Designing a minibinder against a CdiA-CT RNase A domain

An arginine reaches from one of the target's helices toward the edge of a sheet, offering a positive charge beside exposed backbone and a patch of nonpolar side chains. The target is a bacterial CdiA-CT RNase A domain-containing protein from Acidobacteriota, possibly just one domain of it, and the binder has 78 residues. All structures and binding outcomes here are computed rather than measured.

Target sequence: MGRSDGELRERLARERNISAASTWTDRNTAENTVGEALHANRARIESWQARGYPRPNLALHFDAGRVIGRSMMHGESQSSPCTRSVIVLKADGAADFHVLTTYPEGRD

Starting binder: SELDRIRKKYPDQYDAGIKVAQEEFDDPDIVAVEGKKVIPSASLPVLKFKLRSKKTGKKYRAWVFPNLNAVDVQPDNN

Here is the predicted structure of the unmutated complex.
């Protein structure tokens, strides 16, 4: 949350196999963006839950329309702003789910 | 091609991405035309496919997360 370009660069050096290192602007931005994504995709989430269990988890792409984080790829001198994010949901039963992972979406 | 390497290494995920797209858009003629593997900031691989309907020419994209058993398919309107 709120990592500097130096911290992103250090992560890329340490984790050579990732395509990009990204960071949310802050925790509040991350939580608000996930909430907005779930709301915006309510119909899709309900359709996914109605199909029952032997199906893949649901991945959502959400564009907040504002800067919500930053991302840096290998070889870049500075990070770039992100407005998009990925949210992956896992079903917990017929009507429940939880967020497995979420991150700002870079150009990778 | 990278698509060929992905199909060879991740055959079930390749098939899942196409099948979900065909079911979601009710089009059995949707096929994969490009593929790319990335490992984003979450440190888990994502298989990114570009798909196209052989019937309509419509474009789609499918993201398959092998370690999370997750798929997202959307129209690719560009």
């Amino acid at each position: 949350m709120g990592r500097s370009d130096g911290e992103l660069r250090e992560r890329l050096a340490r984790e050579r196999n990732i395509s990009a290192a990204s960071t949310w602007t802050d925790r509040n931005t991350a939580e608000n963006t996930v909430g907005e994504a779930l709301h915006a995709n309510r119909a899709r989430i309900e359709s996914w839950q109605a199909r029952g269990y032997p199906r893949p988890n649901l991945a959502l792409h959400f564009d907040a329309g504002r800067v919500i984080g930053r991302s840096m790829m290998h070889g870049e001198s500075q990070s770039s702003p992100c407005t998009r994010s990925v949210i992956v949901l896992k079903a917990d039963g017929a009507a429940d789910f939880h967020v497995l992972t979420t991150y700002p979406e870079g150009r990778d | 091609s990278e698509l060929d390497r992905i199909r060879k290494k991740y055959p079930d995920q390749y098939d899942a991405g196409i099948k979900v797209a065909q079911e979601e858009f009710d089009d059995p003629d949707i096929v994969a035309v490009e593929g790319k593997k990335v490992i984003p900031s979450a440190s888990l691989p994502v298989l990114k496919f570009k798909l196209r309907s052989k019937k309509t020419g419509k474009k789609y994209r499918a993201w398959v997360f092998p370690n999370l058993n997750a798929v997202d398919v959307q129209p690719d309107n560009n």

That arginine is target R44. The binder's fourth strand pairs with the target backbone at N57, and its first strand pairs at target S19. Each step alters the working design, the best binder so far, and substituted residues always belong to the binder.

Step 1 makes S41->Q, N69->S and D72->E. Loop residue S41 hydrogen-bonds to target R11 and S22. In the fourth strand, N69 pairs with target N57, and D72 forms a salt bridge with target R44. Predicted affinity worsens. The variant cannot be placed reliably, so its contacts are unknown; longer side chains at 41 and 72 may overshoot their partners.

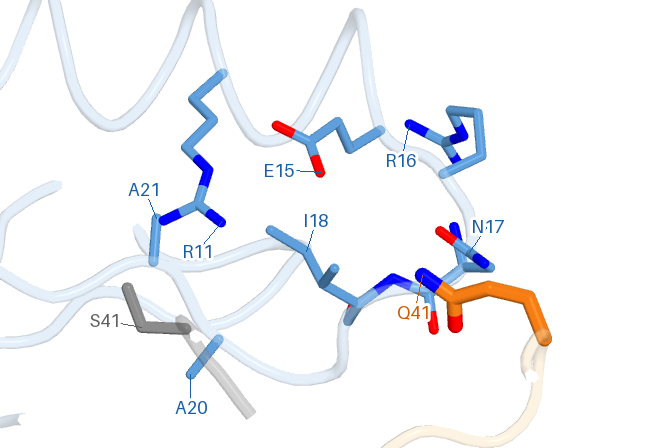
S41->Q near target R11, A20 and A21, with the old side chain gray, the new one orange and target residues blue. In every panel, a dashed line is a polar contact in that particular model; a bond that most other predictions lack is treated as absent in the text.

Step 2 makes L68->T, D72->S and Q74->V. Loop residue L68 rests against target V88 and L100, D72 meets target R44, and Q74 grazes target R44 and H61. Modelled binding is impaired, and the binder's position is uncertain. Giving up both nonpolar bulk and a salt bridge is a plausible cause.

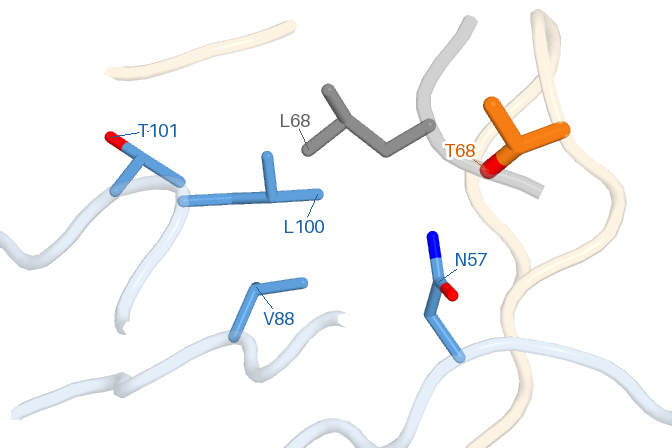
L68->T near target N57, V88, L100 and T101.

Step 3 makes I39->E and L68->N. I39, in the first strand, lies against target N17 and I18, and L68 covers target V88 and L100. Against the working design, predicted binding is judged worse. No dependable complex emerges, perhaps because polar groups are costly to bury against these hydrocarbon surfaces.

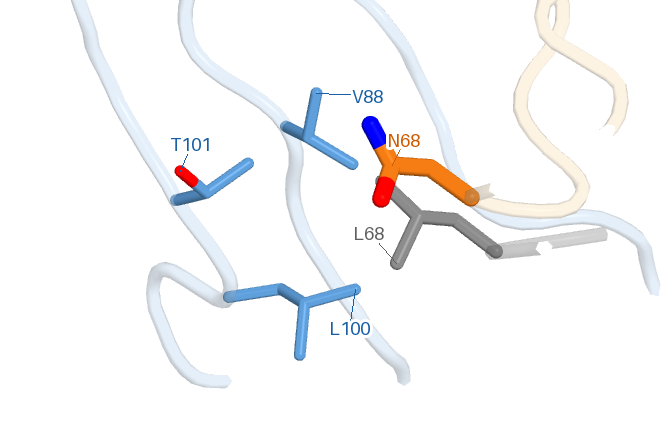
L68->N near target V88, L100 and T101.

Step 4 makes V38->N, W63->H and N69->T. V38 brushes target S19 and D108, third-strand W63 contacts target H61, V86 and E105, and N69 pairs with target N57. Computed affinity falls, with the interface unresolved. Histidine may cover too little of the surface that tryptophan spans.

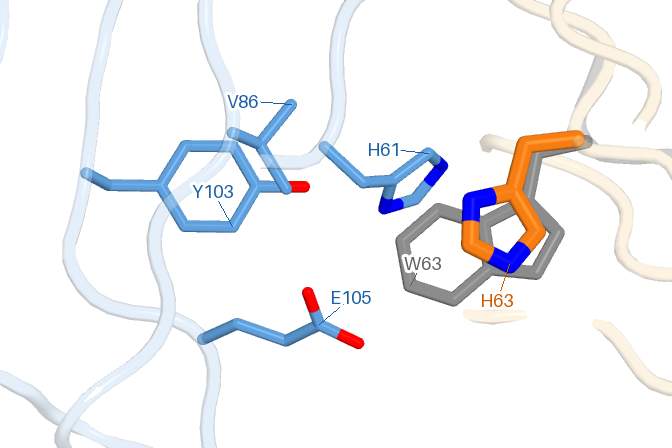
W63->H near target H61, V86, Y103 and E105.

Step 5 makes V38->T, I39->L and F65->G. V38 is peripheral, I39 meets target N17 and I18, and third-strand F65 covers target A59, V86 and V88. Binding is predicted to suffer, and no trustworthy arrangement is found. Glycine removes a whole side chain and tends to destabilize strands, making it the likeliest suspect.

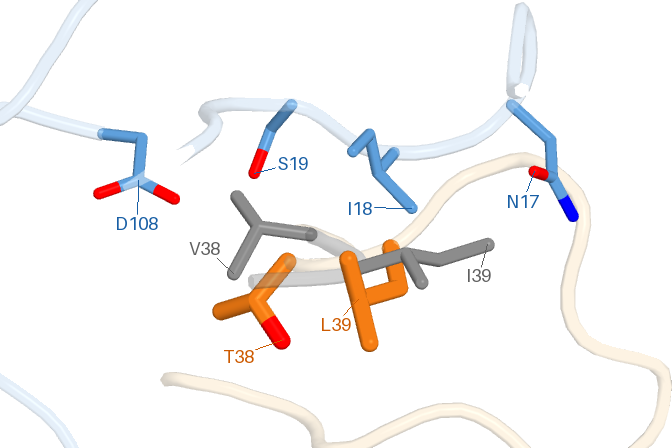
I39->L and V38->T near target N17, I18, S19 and D108.

Step 6 makes L68->E and A70->V. L68 touches target V88 and L100, while A70 sits against target N57. The variant compares unfavorably in predicted binding, and its placement is doubtful. A charge may be unwelcome on the nonpolar patch, or valine may crowd the paired strands.

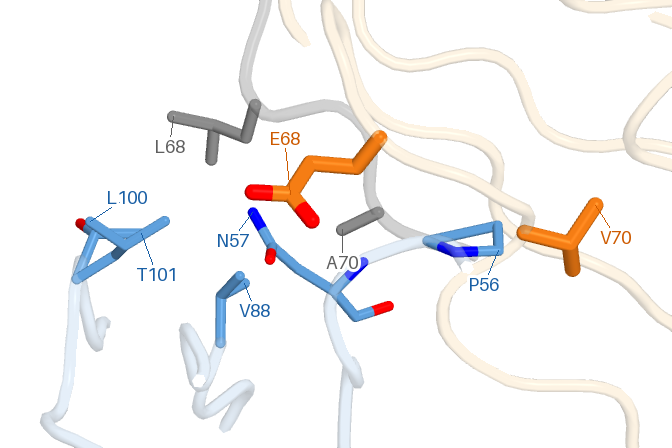
L68->E and A70->V near target P56, N57, V88 and L100.

Step 7 makes A42->L, S43->D and N69->E. A42 contacts target Y103, second-strand S43 hydrogen-bonds to target R11 and E15, and N69 lies against target P56. Expected affinity drops. No reliable structure results, though aspartate at 43 could be repelled by target E15.

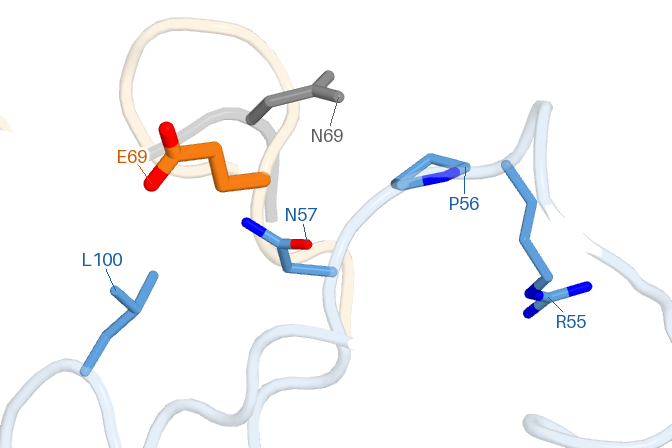
N69->E near target R55, P56, N57 and L100.

Step 8 makes S41->G and D72->M. S41 bonds to target R11 and S22, and D72 to target R44 and H61. Modelled binding weakens, leaving the contacts undefined. Neither replacement can make the original side-chain bonds, which may explain the loss.

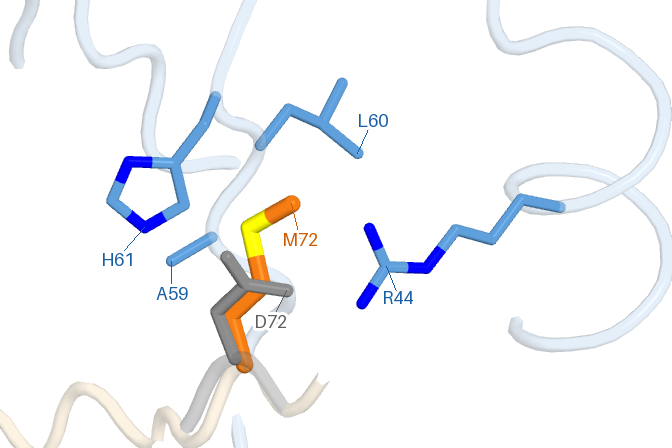
D72->M near target R44, A59, L60 and H61.

Step 9 makes L68->F, N69->Q and V71->F. All three original residues hydrogen-bond to target N57 through their backbones. Predicted binding ranks below the working design, without a credible docking position. Enlarging three nearby side chains may obstruct the strand pairing.

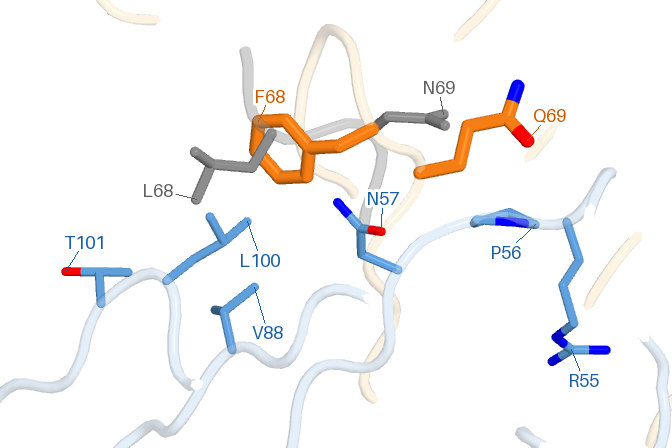
L68->F and N69->Q near target P56, N57, V88 and L100.

Step 10 makes L68->A, N69->V and V73->T. L68 covers target V88 and L100, N69 pairs with target N57, and the V73 backbone bonds to target R44. Computed affinity declines and the complex is uncertain. Alanine may be too short to reach the nonpolar patch.

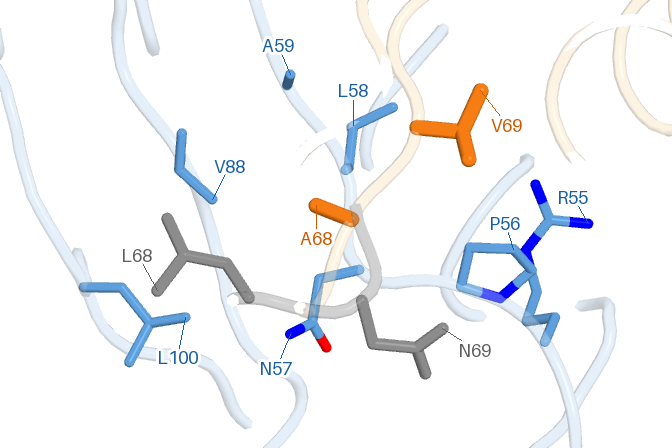
L68->A and N69->V near target P56, N57, V88 and L100.

Step 11 makes S41->T and L68->F. S41 hydrogen-bonds to target R11, A20 and S22, and L68 meets target V88 and L100. Predicted binding is preserved, and the starting binder remains the working design. T41 touches target A21 and S22 but loses the hydrogen bonds, while F68 keeps leucine's contacts and adds target T101. Gains and losses may cancel, and phenylalanine alone seems unlikely to explain step 9.

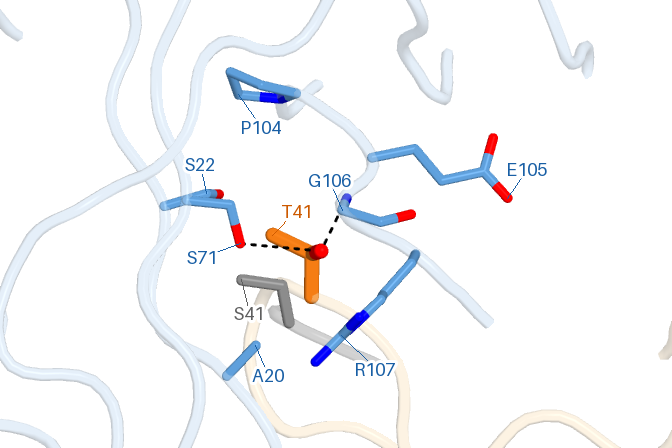
S41->T near target A20, S22, P104 and E105.

Step 12 makes K50->R, V71->I and Q74->E. Second-strand K50 has no persistent partner, V71 pairs with target N57, and Q74 skims target R44 and H61. The variant is predicted to bind less well. It has no reliable placement, and the original contacts do not explain why.

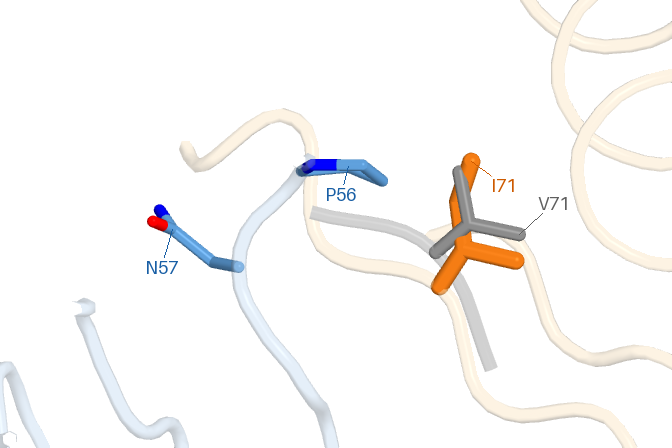
V71->I near target P56 and N57.

Step 13 makes I39->Y, A70->Q and V71->F. I39 lies against target N17 and I18, while A70 and V71 adjoin target N57. Modelled affinity worsens, with no clear binding geometry. Extra bulk at both strand pairings may keep the backbones apart.

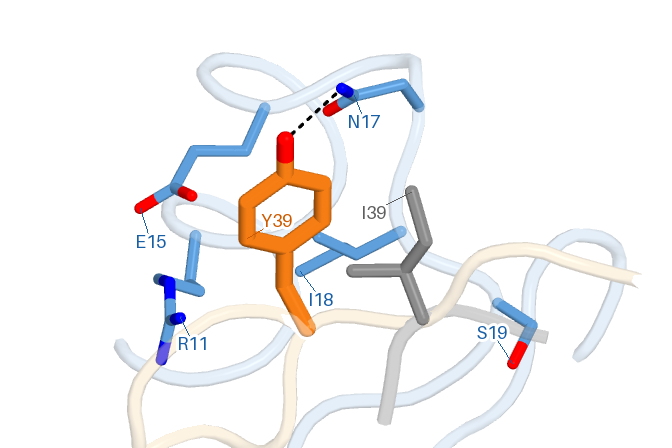
I39->Y near target N17, I18 and S19.

Step 14 makes P40->L and A70->G. First-strand P40 rests against target Y103, and A70 against target N57. Computed binding is impaired and the interface is indeterminate. Both substitutions free the backbone, but whether flexibility is the cause remains unclear.

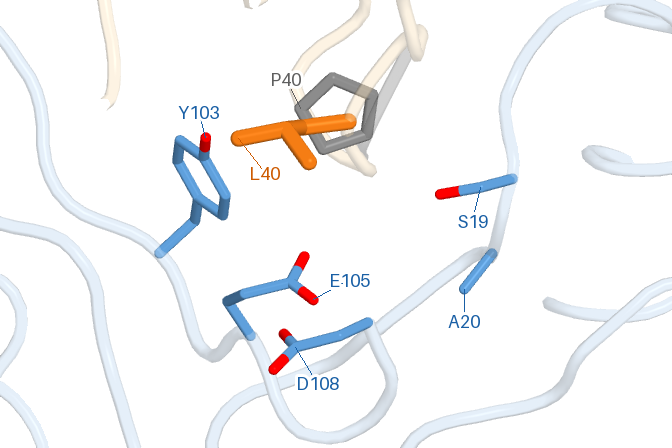
P40->L near target S19, A20, Y103 and E105.

Step 15 makes I39->D, N69->Q and A70->I. I39 contacts target N17 and I18, N69 target P56, and A70 target N57. Predicted binding is judged worse than the working design's, again without a dependable complex. As in step 3, an acid may be a poor neighbor for target I18.

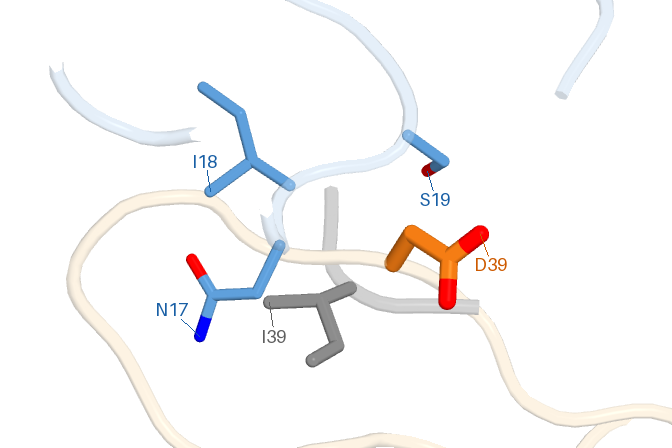
I39->D near target N17, I18 and S19.

Step 16 makes S43->G and V73->T. S43 hydrogen-bonds to target R11 and E15, and the V73 backbone to target R44. Predicted affinity improves greatly, and both substitutions enter the working design. G43 only grazes target I18, and T73 has no lasting contact. Elsewhere, binder F65 trades target V88 for H61, and binder D72 gains a bond to the target H61 backbone. The binder may settle better against that strand, but neither substitution can be credited alone; V73->T also appears in the weaker step 10 variant.

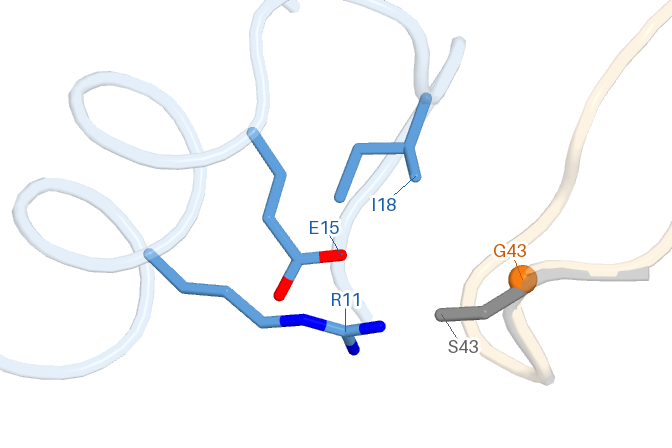
S43->G near target R11, E15 and I18.

Step 17 makes K36->E, P40->D and V71->I. First-strand K36 brushes target D108, P40 rests against target Y103, and V71 now only skims target N57 and A59. Modelled binding is much improved, and all three are carried forward. E36 has no steady partner. D40 hydrogen-bonds to target Y103, despite the like charge of target E105 nearby. I71 contacts target P56 and pairs its backbone with target N57 and A59. Binder E24 gains a salt bridge to target R44, and binder S41 shifts toward target P104 and E105. Fuller strand pairing and new polar bonds probably contribute, though step 12 shows that V71->I is no guarantee.

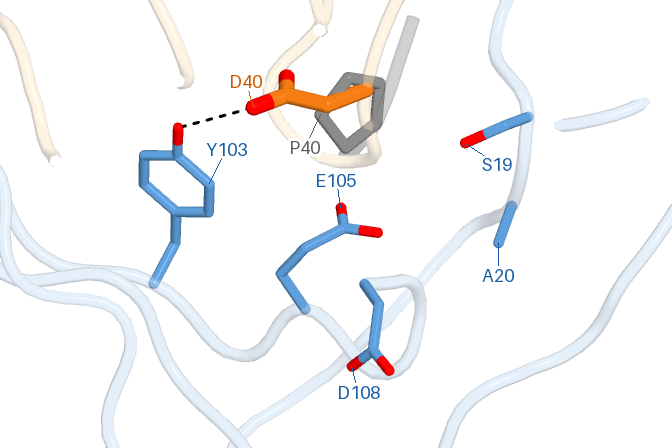
P40->D near target Y103, E105 and D108.

Step 18 makes E24->I, A42->E and L68->F. E24, in the second helix, forms the salt bridge with target R44, A42 contacts target Y103, and L68 meets target N57 and V88. Predicted binding is far worse than the working design's. I24 merely brushes target R51, E42 still touches target Y103, and F68 only grazes target N57. Binder S41 also loses its bonds to target E105. The missing salt bridge and loosened loop contacts may share the blame, so phenylalanine's acceptance in step 11 may depend on context.

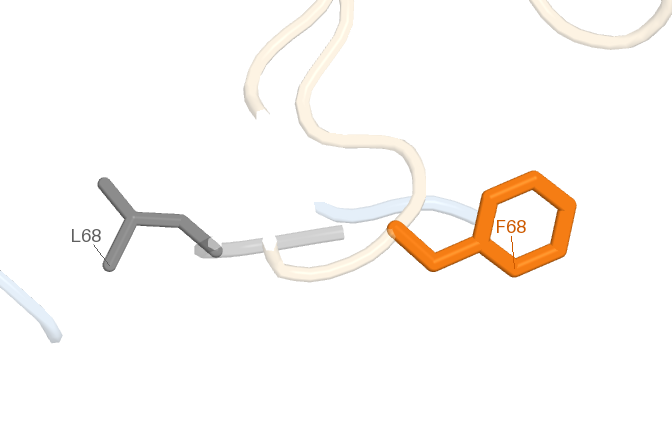
Close-up of the binder substitution L68->F.

Step 19 makes F65->I and N69->A. F65 lies against target A59 and H61, and N69 pairs with target N57. Computed affinity is maintained, and the working design stays unchanged. I65 lightly touches target A59, V86, V88 and Y103, while A69 keeps the backbone bond. This suggests that neither the ring nor the side-chain amide is essential here.

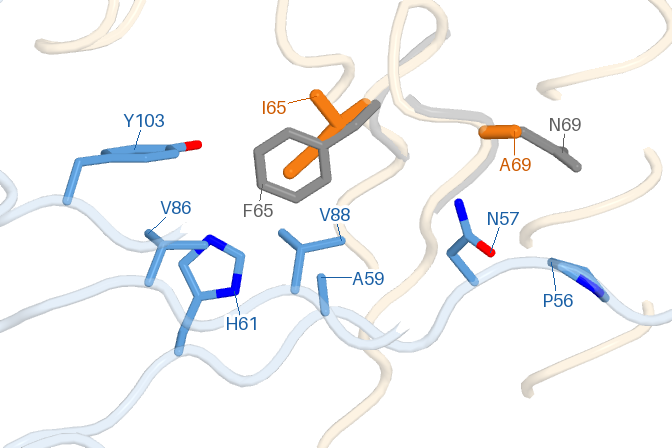
F65->I and N69->A near target N57, A59, H61, V86 and V88.

The best design comes from step 17 and carries K36->E, P40->D, S43->G, V71->I and V73->T. It is predicted to bind far better than the start, with a confidently modelled interface.

Final binder: SELDRIRKKYPDQYDAGIKVAQEEFDDPDIVAVEGEKVIDSAGLPVLKFKLRSKKTGKKYRAWVFPNLNAIDTQPDNN

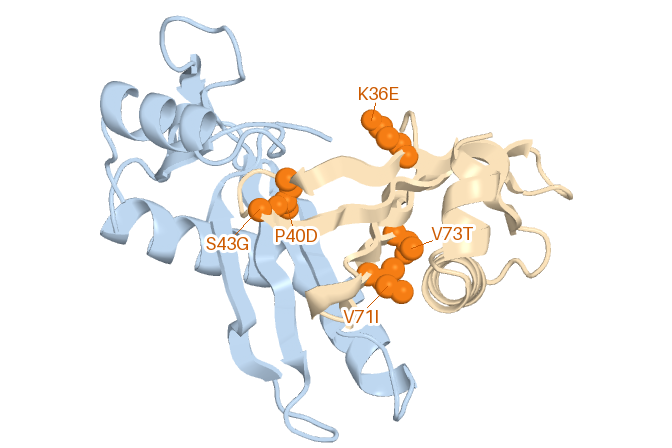
The final complex, with the target pale blue, the binder pale orange and side chains that differ from the start as orange spheres.

For this target, the predictions favor backbone pairing at two places: binder I39 with target S19, and binder residues 69 and 71 with target N57 and A59. They favor acids at binder 24 and 72 facing target R44, aspartate at 40 beside target Y103, and a small hydroxyl side chain at 41. Binder I39, W63, L68 and I71 supply nonpolar contact, with phenylalanine or isoleucine acceptable at 65. Glycine at 43 and threonine at 73 are favored as a pair.

The predictions discourage acids at binder 39, small or polar residues at 68, replacing D72, stripping the side chain from 65, and added bulk at 70. Because every step combines substitutions, these preferences remain inferences about individual positions.